Designing a minibinder against UPF0102 protein A2Y33_03035

The target is UPF0102 protein A2Y33_03035 from unclassified Spirochaetota, or possibly one domain of it: MAKSNKAFGDYGEDIAGRYLEGLGYRLLAKNYRNRYGEIDLILLDNGVLVLAEVKIRRNPDDAGLEDTISMTKIKKILKCAEIYLEGNVVEFKEMRIDAVLVLEGSGAQRINHIKDIY

The starting minibinder is: MFDFERFRDLTLRLIDAEEPEEKERIFEELHEMAEEFIRRNPSMRGSEPYREALRAHREAAEAFRRGDFRARMKLIALGQKMKRVERERAAQ

Co-folded model of the target and the binder:
């Protein structure tokens, strides 16, 4: 049960990671976890530390509700990032949380990248 | 010596804080700690990043009272800069 969900999530993260690297972001970490939570992707975009939450769906009708990240998740991401930065020296001047929605409908893969979500 | 552990703990508490008055109190303490740290480190005094940090802290306190948590991210970035300055000073 958990294995199939993890494999599908990992697949989505690989797609999102390649997409963001194609935009020029530098990937620092994937699937970072600690006692506060997890961050799917950690990247740098020209001096901005980007914490990306990745969602992958096969049903486009779910996209609107799934684009929203809860305040609870935002808080977990922020606390998780605080711990990441204690163990990893990273030069940045600003920090941002993005959502990357990967839609795998029949026939086409689409990526909806929403910068600076709340 | 700057108390980075307390600064981190207050930052974590601020992320979780729900009540506007609690947010403001935590922000003010973090602001005072940051001001003292910056005052004691000449590389930061009178600089534009210092003034930006002070403005961001004040704006963040007001924004948190309105429920806008984006200012928390700038606080995390400031904490990382302060850690780097302290590490560099200790290595000298």
């Amino acid at each position: 049960m958990a294995k199939s969900n993890k494999a599908f999530g990992d697949y989505g993260e690989d797609i999102a990671g390649r997409y963001l690297e194609g935009l020029g972001y530098r990937l620092l970490a994937k699937n970072y976890r600690n006692r506060y939570g997890e961050i799917d992707l950690i990247l740098l975009d020209n001096g901005v530390l980007v914490l990306a939450e990745v969602k992958i769906r096969r049903n486009p009708d779910d996209a609107g509700l799934e684009d929203t990240i809860s305040m609870t998740k935002i808080k977990k991401i922020l606390k998780c990032a605080e711990i990441y930065l204690e163990g990893n020296v990273v030069e940045f001047k600003e920090m941002r949380i993005d959502a990357v929605l990967v839609l795998e409908g029949s026939g086409a893969q689409r990526i909806n990248h929403i910068k600076d979500i709340y | 010596m700057f108390d980075f552990e307390r600064f981190r703990d207050l930052t974590l508490r601020l992320i979780d804080a729900e009540e506007p008055e609690e947010k403001e109190r935590i922000f003010e303490e973090l602001h005072e700690m940051a001001e003292e740290f910056i005052r004691r480190n000449p590389s930061m005094r009178g600089s534009e990043p210092y003034r930006e940090a002070l403005r961001a802290h004040r704006e963040a306190a007001e924004a948190f009272r309105r429920g806008d948590f984006r200012a928390r991210m700038k606080l995390i970035a400031l904490g990382q800069k302060m850690k780097r300055v302290e590490r560099e000073r200790a290595a000298q």

All structures and outcomes here are computed predictions rather than measurements, and real binding may differ.

Trial 1 changes R to V at position 8, in the binder's first helix, and the modelled interface deteriorates. The arginine lies against target E82 and forms a salt bridge with target E86, whereas the valine variant cannot be placed reliably. This acidic patch probably favors a long, positively charged side chain.

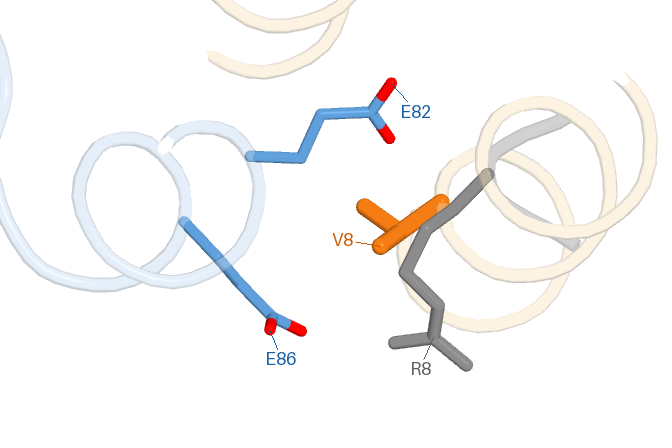
R to V at position 8, with the old side chain gray, the new one orange, and target E82 and E86 blue. Here and below, any dashes link polar atoms that lie close in one sampled model; a bond that most other predictions lack is treated as absent in the text.

Trial 2, G to Q at position 79 in helix 4, leaves the modelled interface about the same. Glycine has no lasting contact, and glutamine only grazes target E82. Binder Q80 gains a hydrogen bond to the backbone of target L85, without evident benefit.

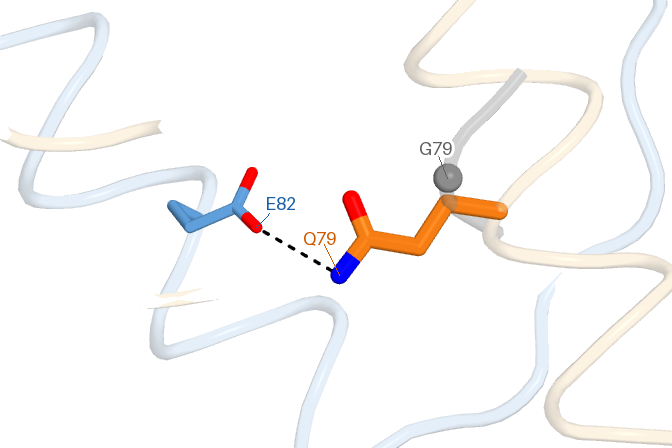
G to Q at position 79, beside target E82.

In trial 3, A to V at position 17 makes little difference to the modelled interface. Neither side chain engages the target from this loop. Some contacts appear elsewhere, including a hydrogen bond from binder T11 to target E82, but the starting design remains the incumbent.

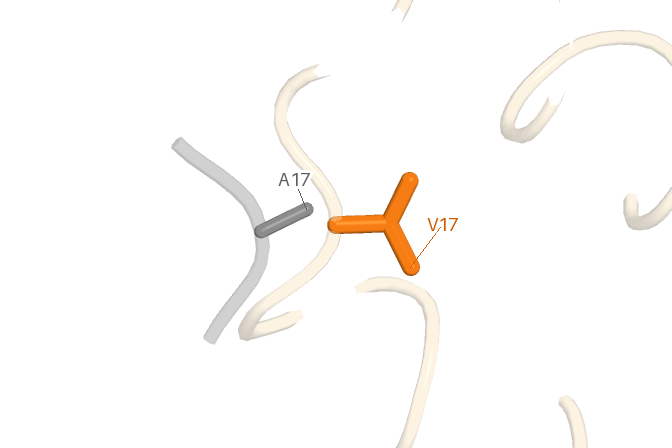
A to V at position 17, with no target residue near enough to draw.

With L to N at position 12 in helix 1, trial 4, the modelled interface deteriorates. Leucine nestles among target Y36, K79 and E82; with asparagine, the binder's placement becomes uncertain. The tyrosine ring and the aliphatic stems of the charged residues likely suit a hydrophobic partner.

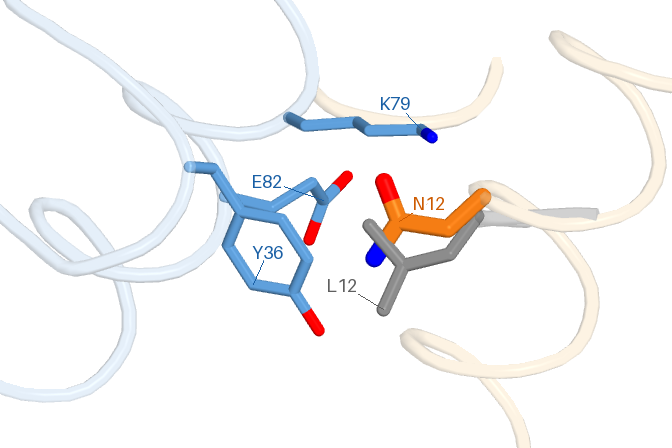
L to N at position 12, among target Y36, K79 and E82.

Trial 5 makes the substitution R to W at position 72 in helix 4, and the modelled interface improves greatly. Arginine has no stable contact, while tryptophan lies across target M71, K75 and L78, plausibly burying nonpolar surface under its broad ring. Binder K81 also gains a hydrogen bond to the backbone of target F92. This design becomes the incumbent.

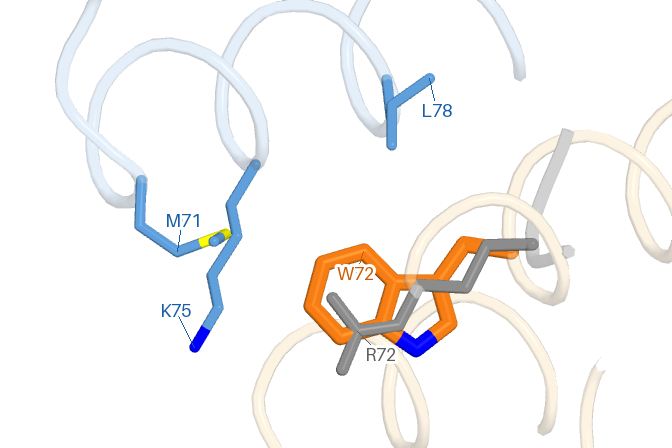
R to W at position 72, with target M71, K75 and L78.

Trial 6 is M to I at position 73 in helix 4, and the modelled interface deteriorates. Methionine reaches target L78, M95 and I97; isoleucine keeps M95 but trades the others for E94. Binder W72 also loses touch with target K75. A shorter, branched side chain may be less able to span the target's helix and strand.

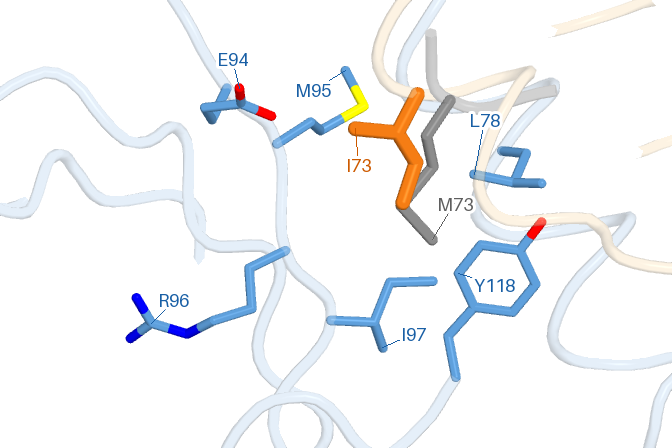
M to I at position 73, with target L78, E94, M95 and I97.

After E to N at position 52 in helix 3, trial 7, the modelled interface deteriorates. Neither residue holds a target contact, so there is no direct explanation. Contacts shift elsewhere, with binder W72 leaving target K75 and binder K81 losing its hydrogen bond.

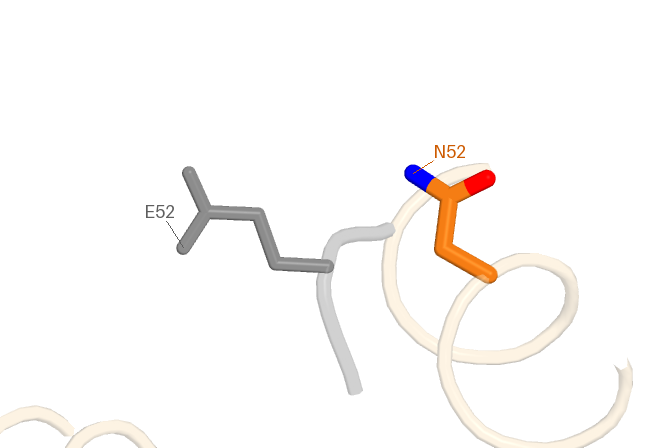
E to N at position 52, with the old binder overlaid on the new pose and no target residue close enough to draw.

Trial 8 tries L to T at position 12, and the modelled interface deteriorates sharply. Threonine hydrogen-bonds to target E82 but gives up leucine's packing against target Y36, K79 and E82. Together with the asparagine result, this suggests that a small polar group cannot replace hydrophobic bulk here.

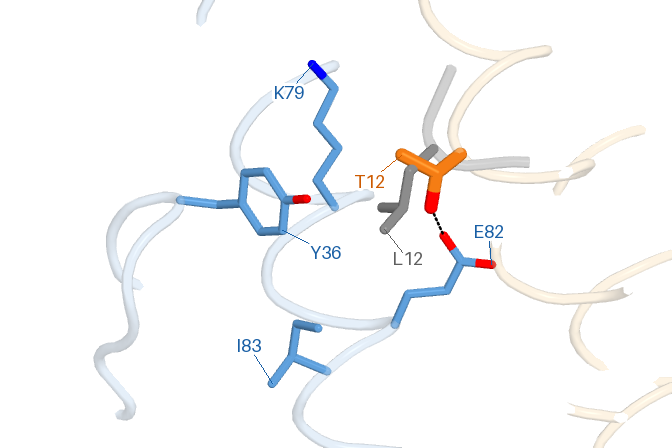
L to T at position 12, near target Y36, K79, E82 and I83.

In trial 9, T to I at position 11 in helix 1, the modelled interface improves. The contacts do not readily explain why: threonine rests against target E82, and isoleucine merely brushes it. Meanwhile, the hydrogen bond from binder K81 moves from the backbone of target F92 to that of K93. The incumbent now carries I11 and W72.

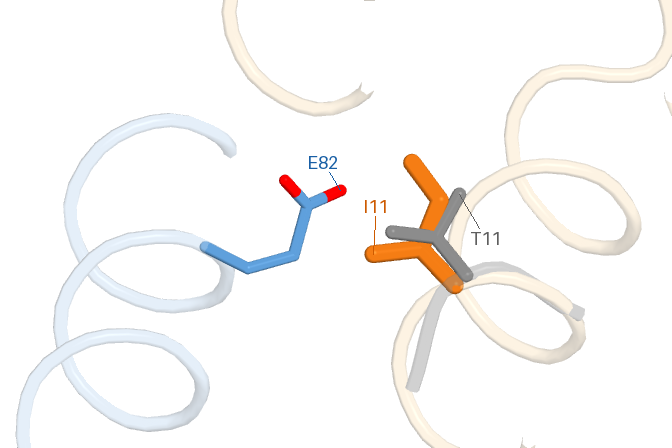
T to I at position 11, next to target E82.

Trial 10 repeats M to I at position 73 on this incumbent, and the modelled interface deteriorates severely. Isoleucine retains target L78 and M95 but misses I97 and Y118, which methionine touches in this background. Binder W72 again parts from target K75. Insufficient reach remains a reasonable reading.

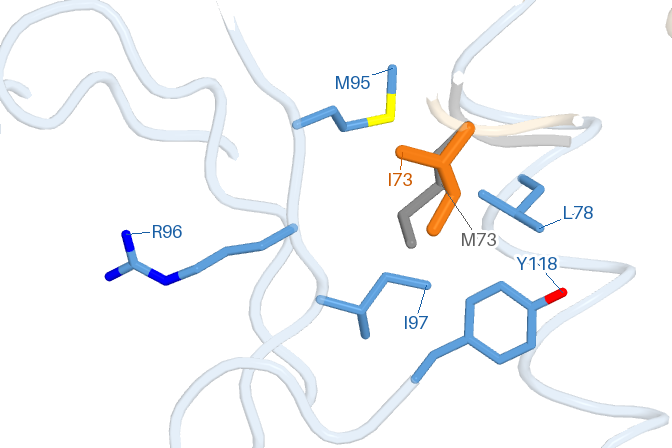
M to I at position 73, with target L78, M95, I97 and Y118.

Trial 11 introduces A to V at position 77 in helix 4, and the modelled interface improves. Alanine touches target F92, whereas valine meets E94 and M95 on the target's strand, perhaps filling the space better. Binder R55 and K74 also form salt bridges with target E94, which may contribute. V77 joins the incumbent.

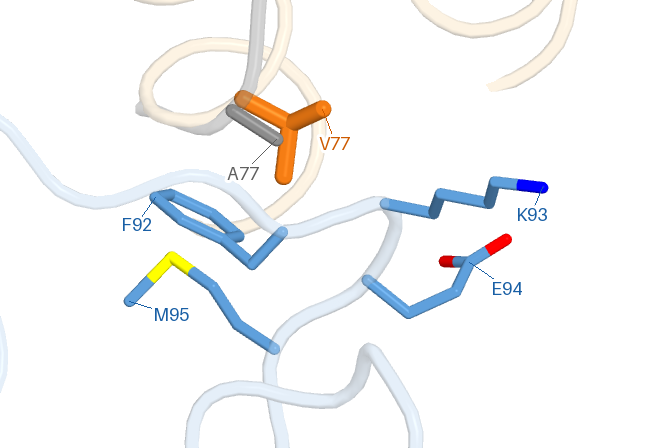
A to V at position 77, alongside target F92, K93, E94 and M95.

With trial 12, I to N at position 76 in helix 4, the modelled interface deteriorates greatly. Isoleucine sits against target L78, E82 and M95. Asparagine hydrogen-bonds to target E82 and touches L85 and M95, but loses L78. Burying an amide in these largely nonpolar surroundings probably costs more than the bond repays.

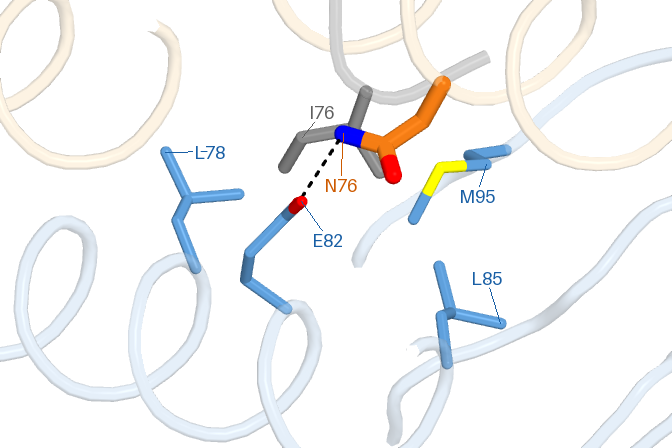
I to N at position 76, among target L78, E82, L85 and M95.

Trial 13 reverses a charge, K to E at position 83 in helix 4, and the modelled interface deteriorates steeply. Lysine only skims target E86, and glutamate makes no persistent contact. Repulsion from E86 could act without close packing, and the effect may spread, since the salt bridge between binder R55 and target E94 also disappears.

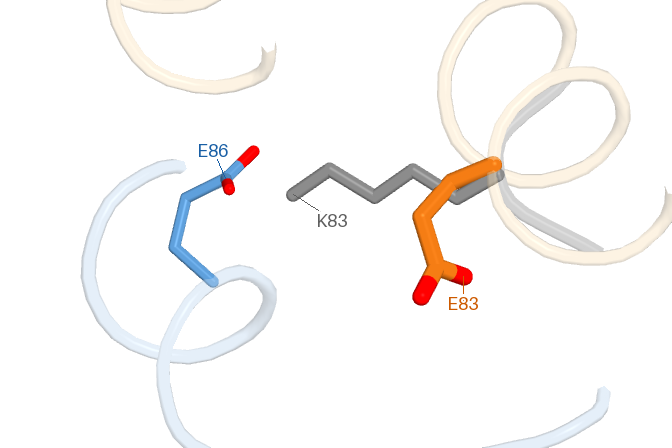
K to E at position 83, near target E86.

In trial 14, I to V at position 76, the modelled interface deteriorates. Valine preserves the contacts with target E82 and M95 but, being one carbon smaller, falls short of L78. Asparagine loses the same contact and fares worse still, so both reach and hydrophobicity appear to matter.

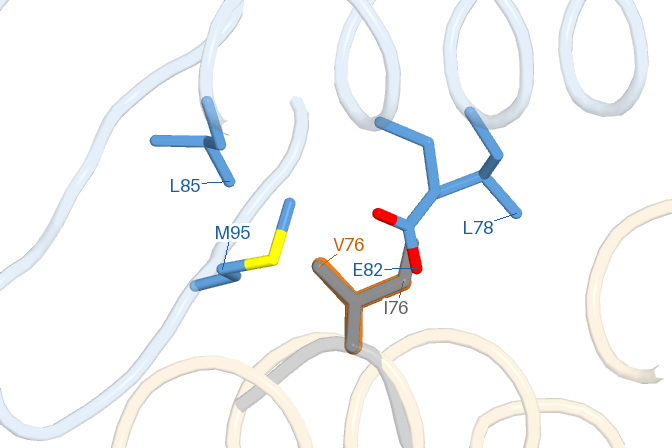
I to V at position 76, with target L78, E82, L85 and M95.

Trial 15, R to A at position 70 in helix 4, leaves the modelled interface essentially unchanged. Alanine contacts target Y118, as arginine does, suggesting that the long charged side chain is dispensable. The incumbent keeps R70.

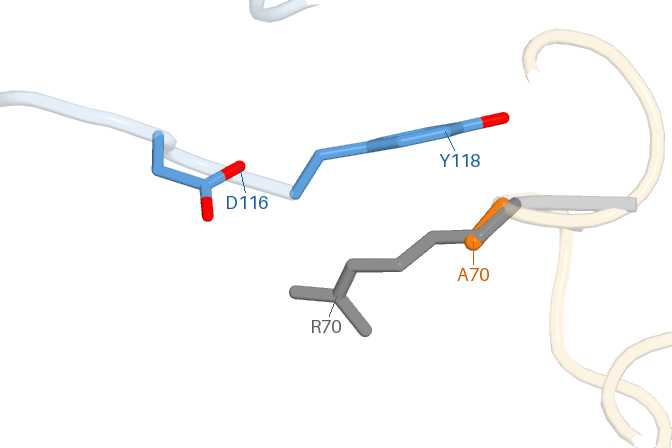
R to A at position 70, beside target D116 and Y118.

Trial 16 makes the substitution E to T at position 48 in helix 3, and the modelled interface holds level. Glutamate's salt bridge with target K93 goes unreplaced, and binder R55 loses its pairing with target E94. These bridges seem to add little, as is common where water competes for the charges.

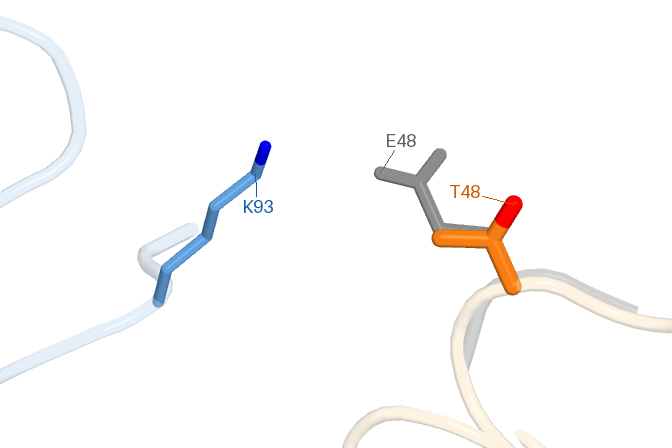
E to T at position 48, with target K93.

For M to Y at position 73, trial 17, the modelled interface deteriorates. Tyrosine keeps target L78 and M95 and adds R96 and I97, but loses Y118. Since both a larger ring and a shorter branched chain do worse, methionine's slender, flexible shape is probably what fits.

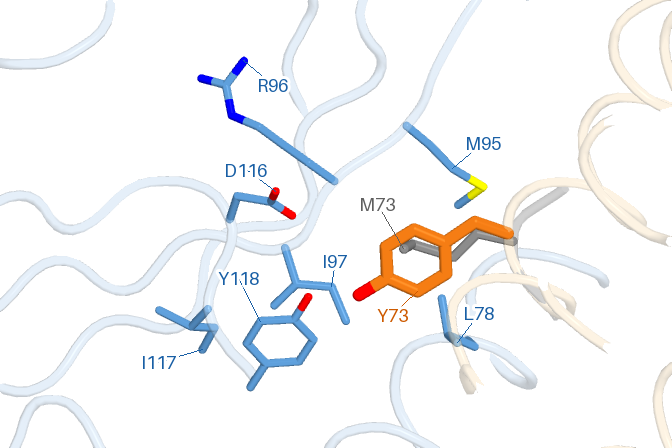
M to Y at position 73, with target L78, M95, R96, I97 and Y118.

Trial 18 changes V to I at position 77, with no appreciable effect on the modelled interface. Both side chains lie against target E94 and M95, so the extra carbon seems tolerated but finds no new partner. Valine stays in the incumbent.

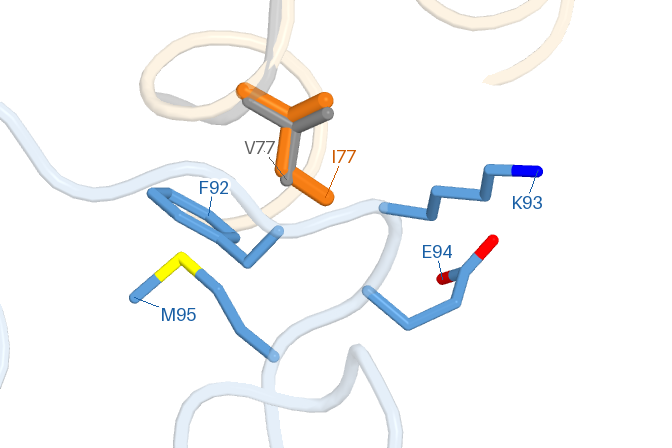
V to I at position 77, alongside target F92, K93, E94 and M95.

In trial 19, R to E at position 84 in helix 4, the modelled interface stays much as it was. Arginine's packing and salt bridge with target E91 give way to like charges sitting close together. The contacts do not explain this tolerance, though the target's loop may be flexible or well solvated. The substitution is not kept.

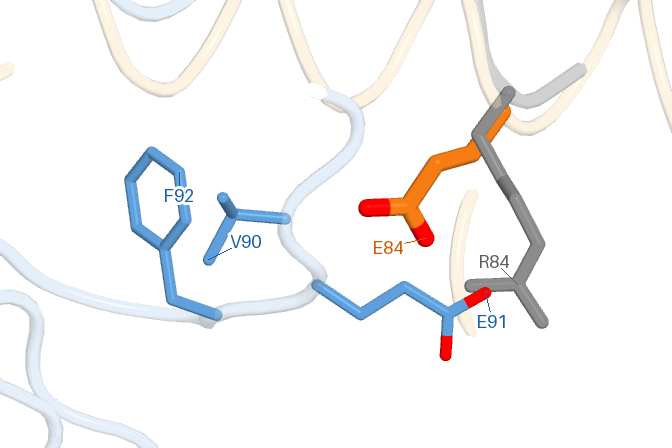
R to E at position 84, near target V90, E91 and F92.

The best design overall combines T to I at position 11, R to W at position 72 and A to V at position 77. Its modelled interface is greatly improved over the start and is predicted with confidence. Its sequence is: MFDFERFRDLILRLIDAEEPEEKERIFEELHEMAEEFIRRNPSMRGSEPYREALRAHREAAEAFRRGDFRAWMKLIVLGQKMKRVERERAAQ

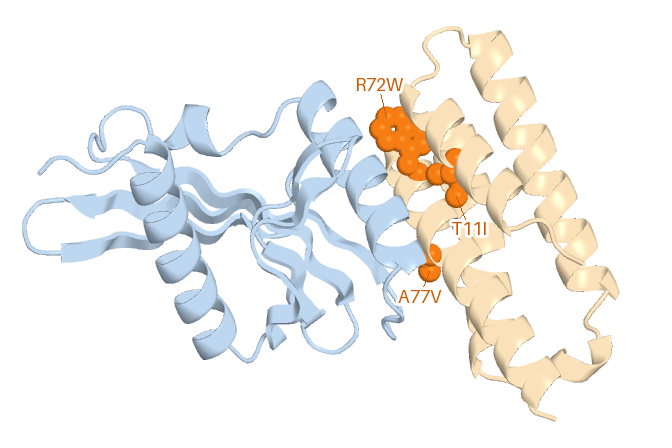
The whole final complex, with the target pale blue, the binder pale orange and side chains that differ from the start as orange spheres.

The predictions favor a binder whose fourth helix covers the nonpolar surface around target L78 and M95. On the binder, that means a broad aromatic at position 72, flexible methionine at 73, isoleucine at 76, and valine or isoleucine at 77. Helix 1 supports this with leucine at 12, against target Y36, K79 and E82, and does better with isoleucine than threonine at 11. Binder I15, D16, F69 and Q80 also make contacts, but their preferences are untested.

Charge appears to matter most near target E86, where the predictions favor keeping binder R8 and K83 positive, while the charges at binder positions 48, 70 and 84 can each be changed with little effect. The binder substitutions to avoid are small polar residues at 12 or 76, a shorter side chain at 76, isoleucine or tyrosine at 73, valine at 8 and an acid at 83.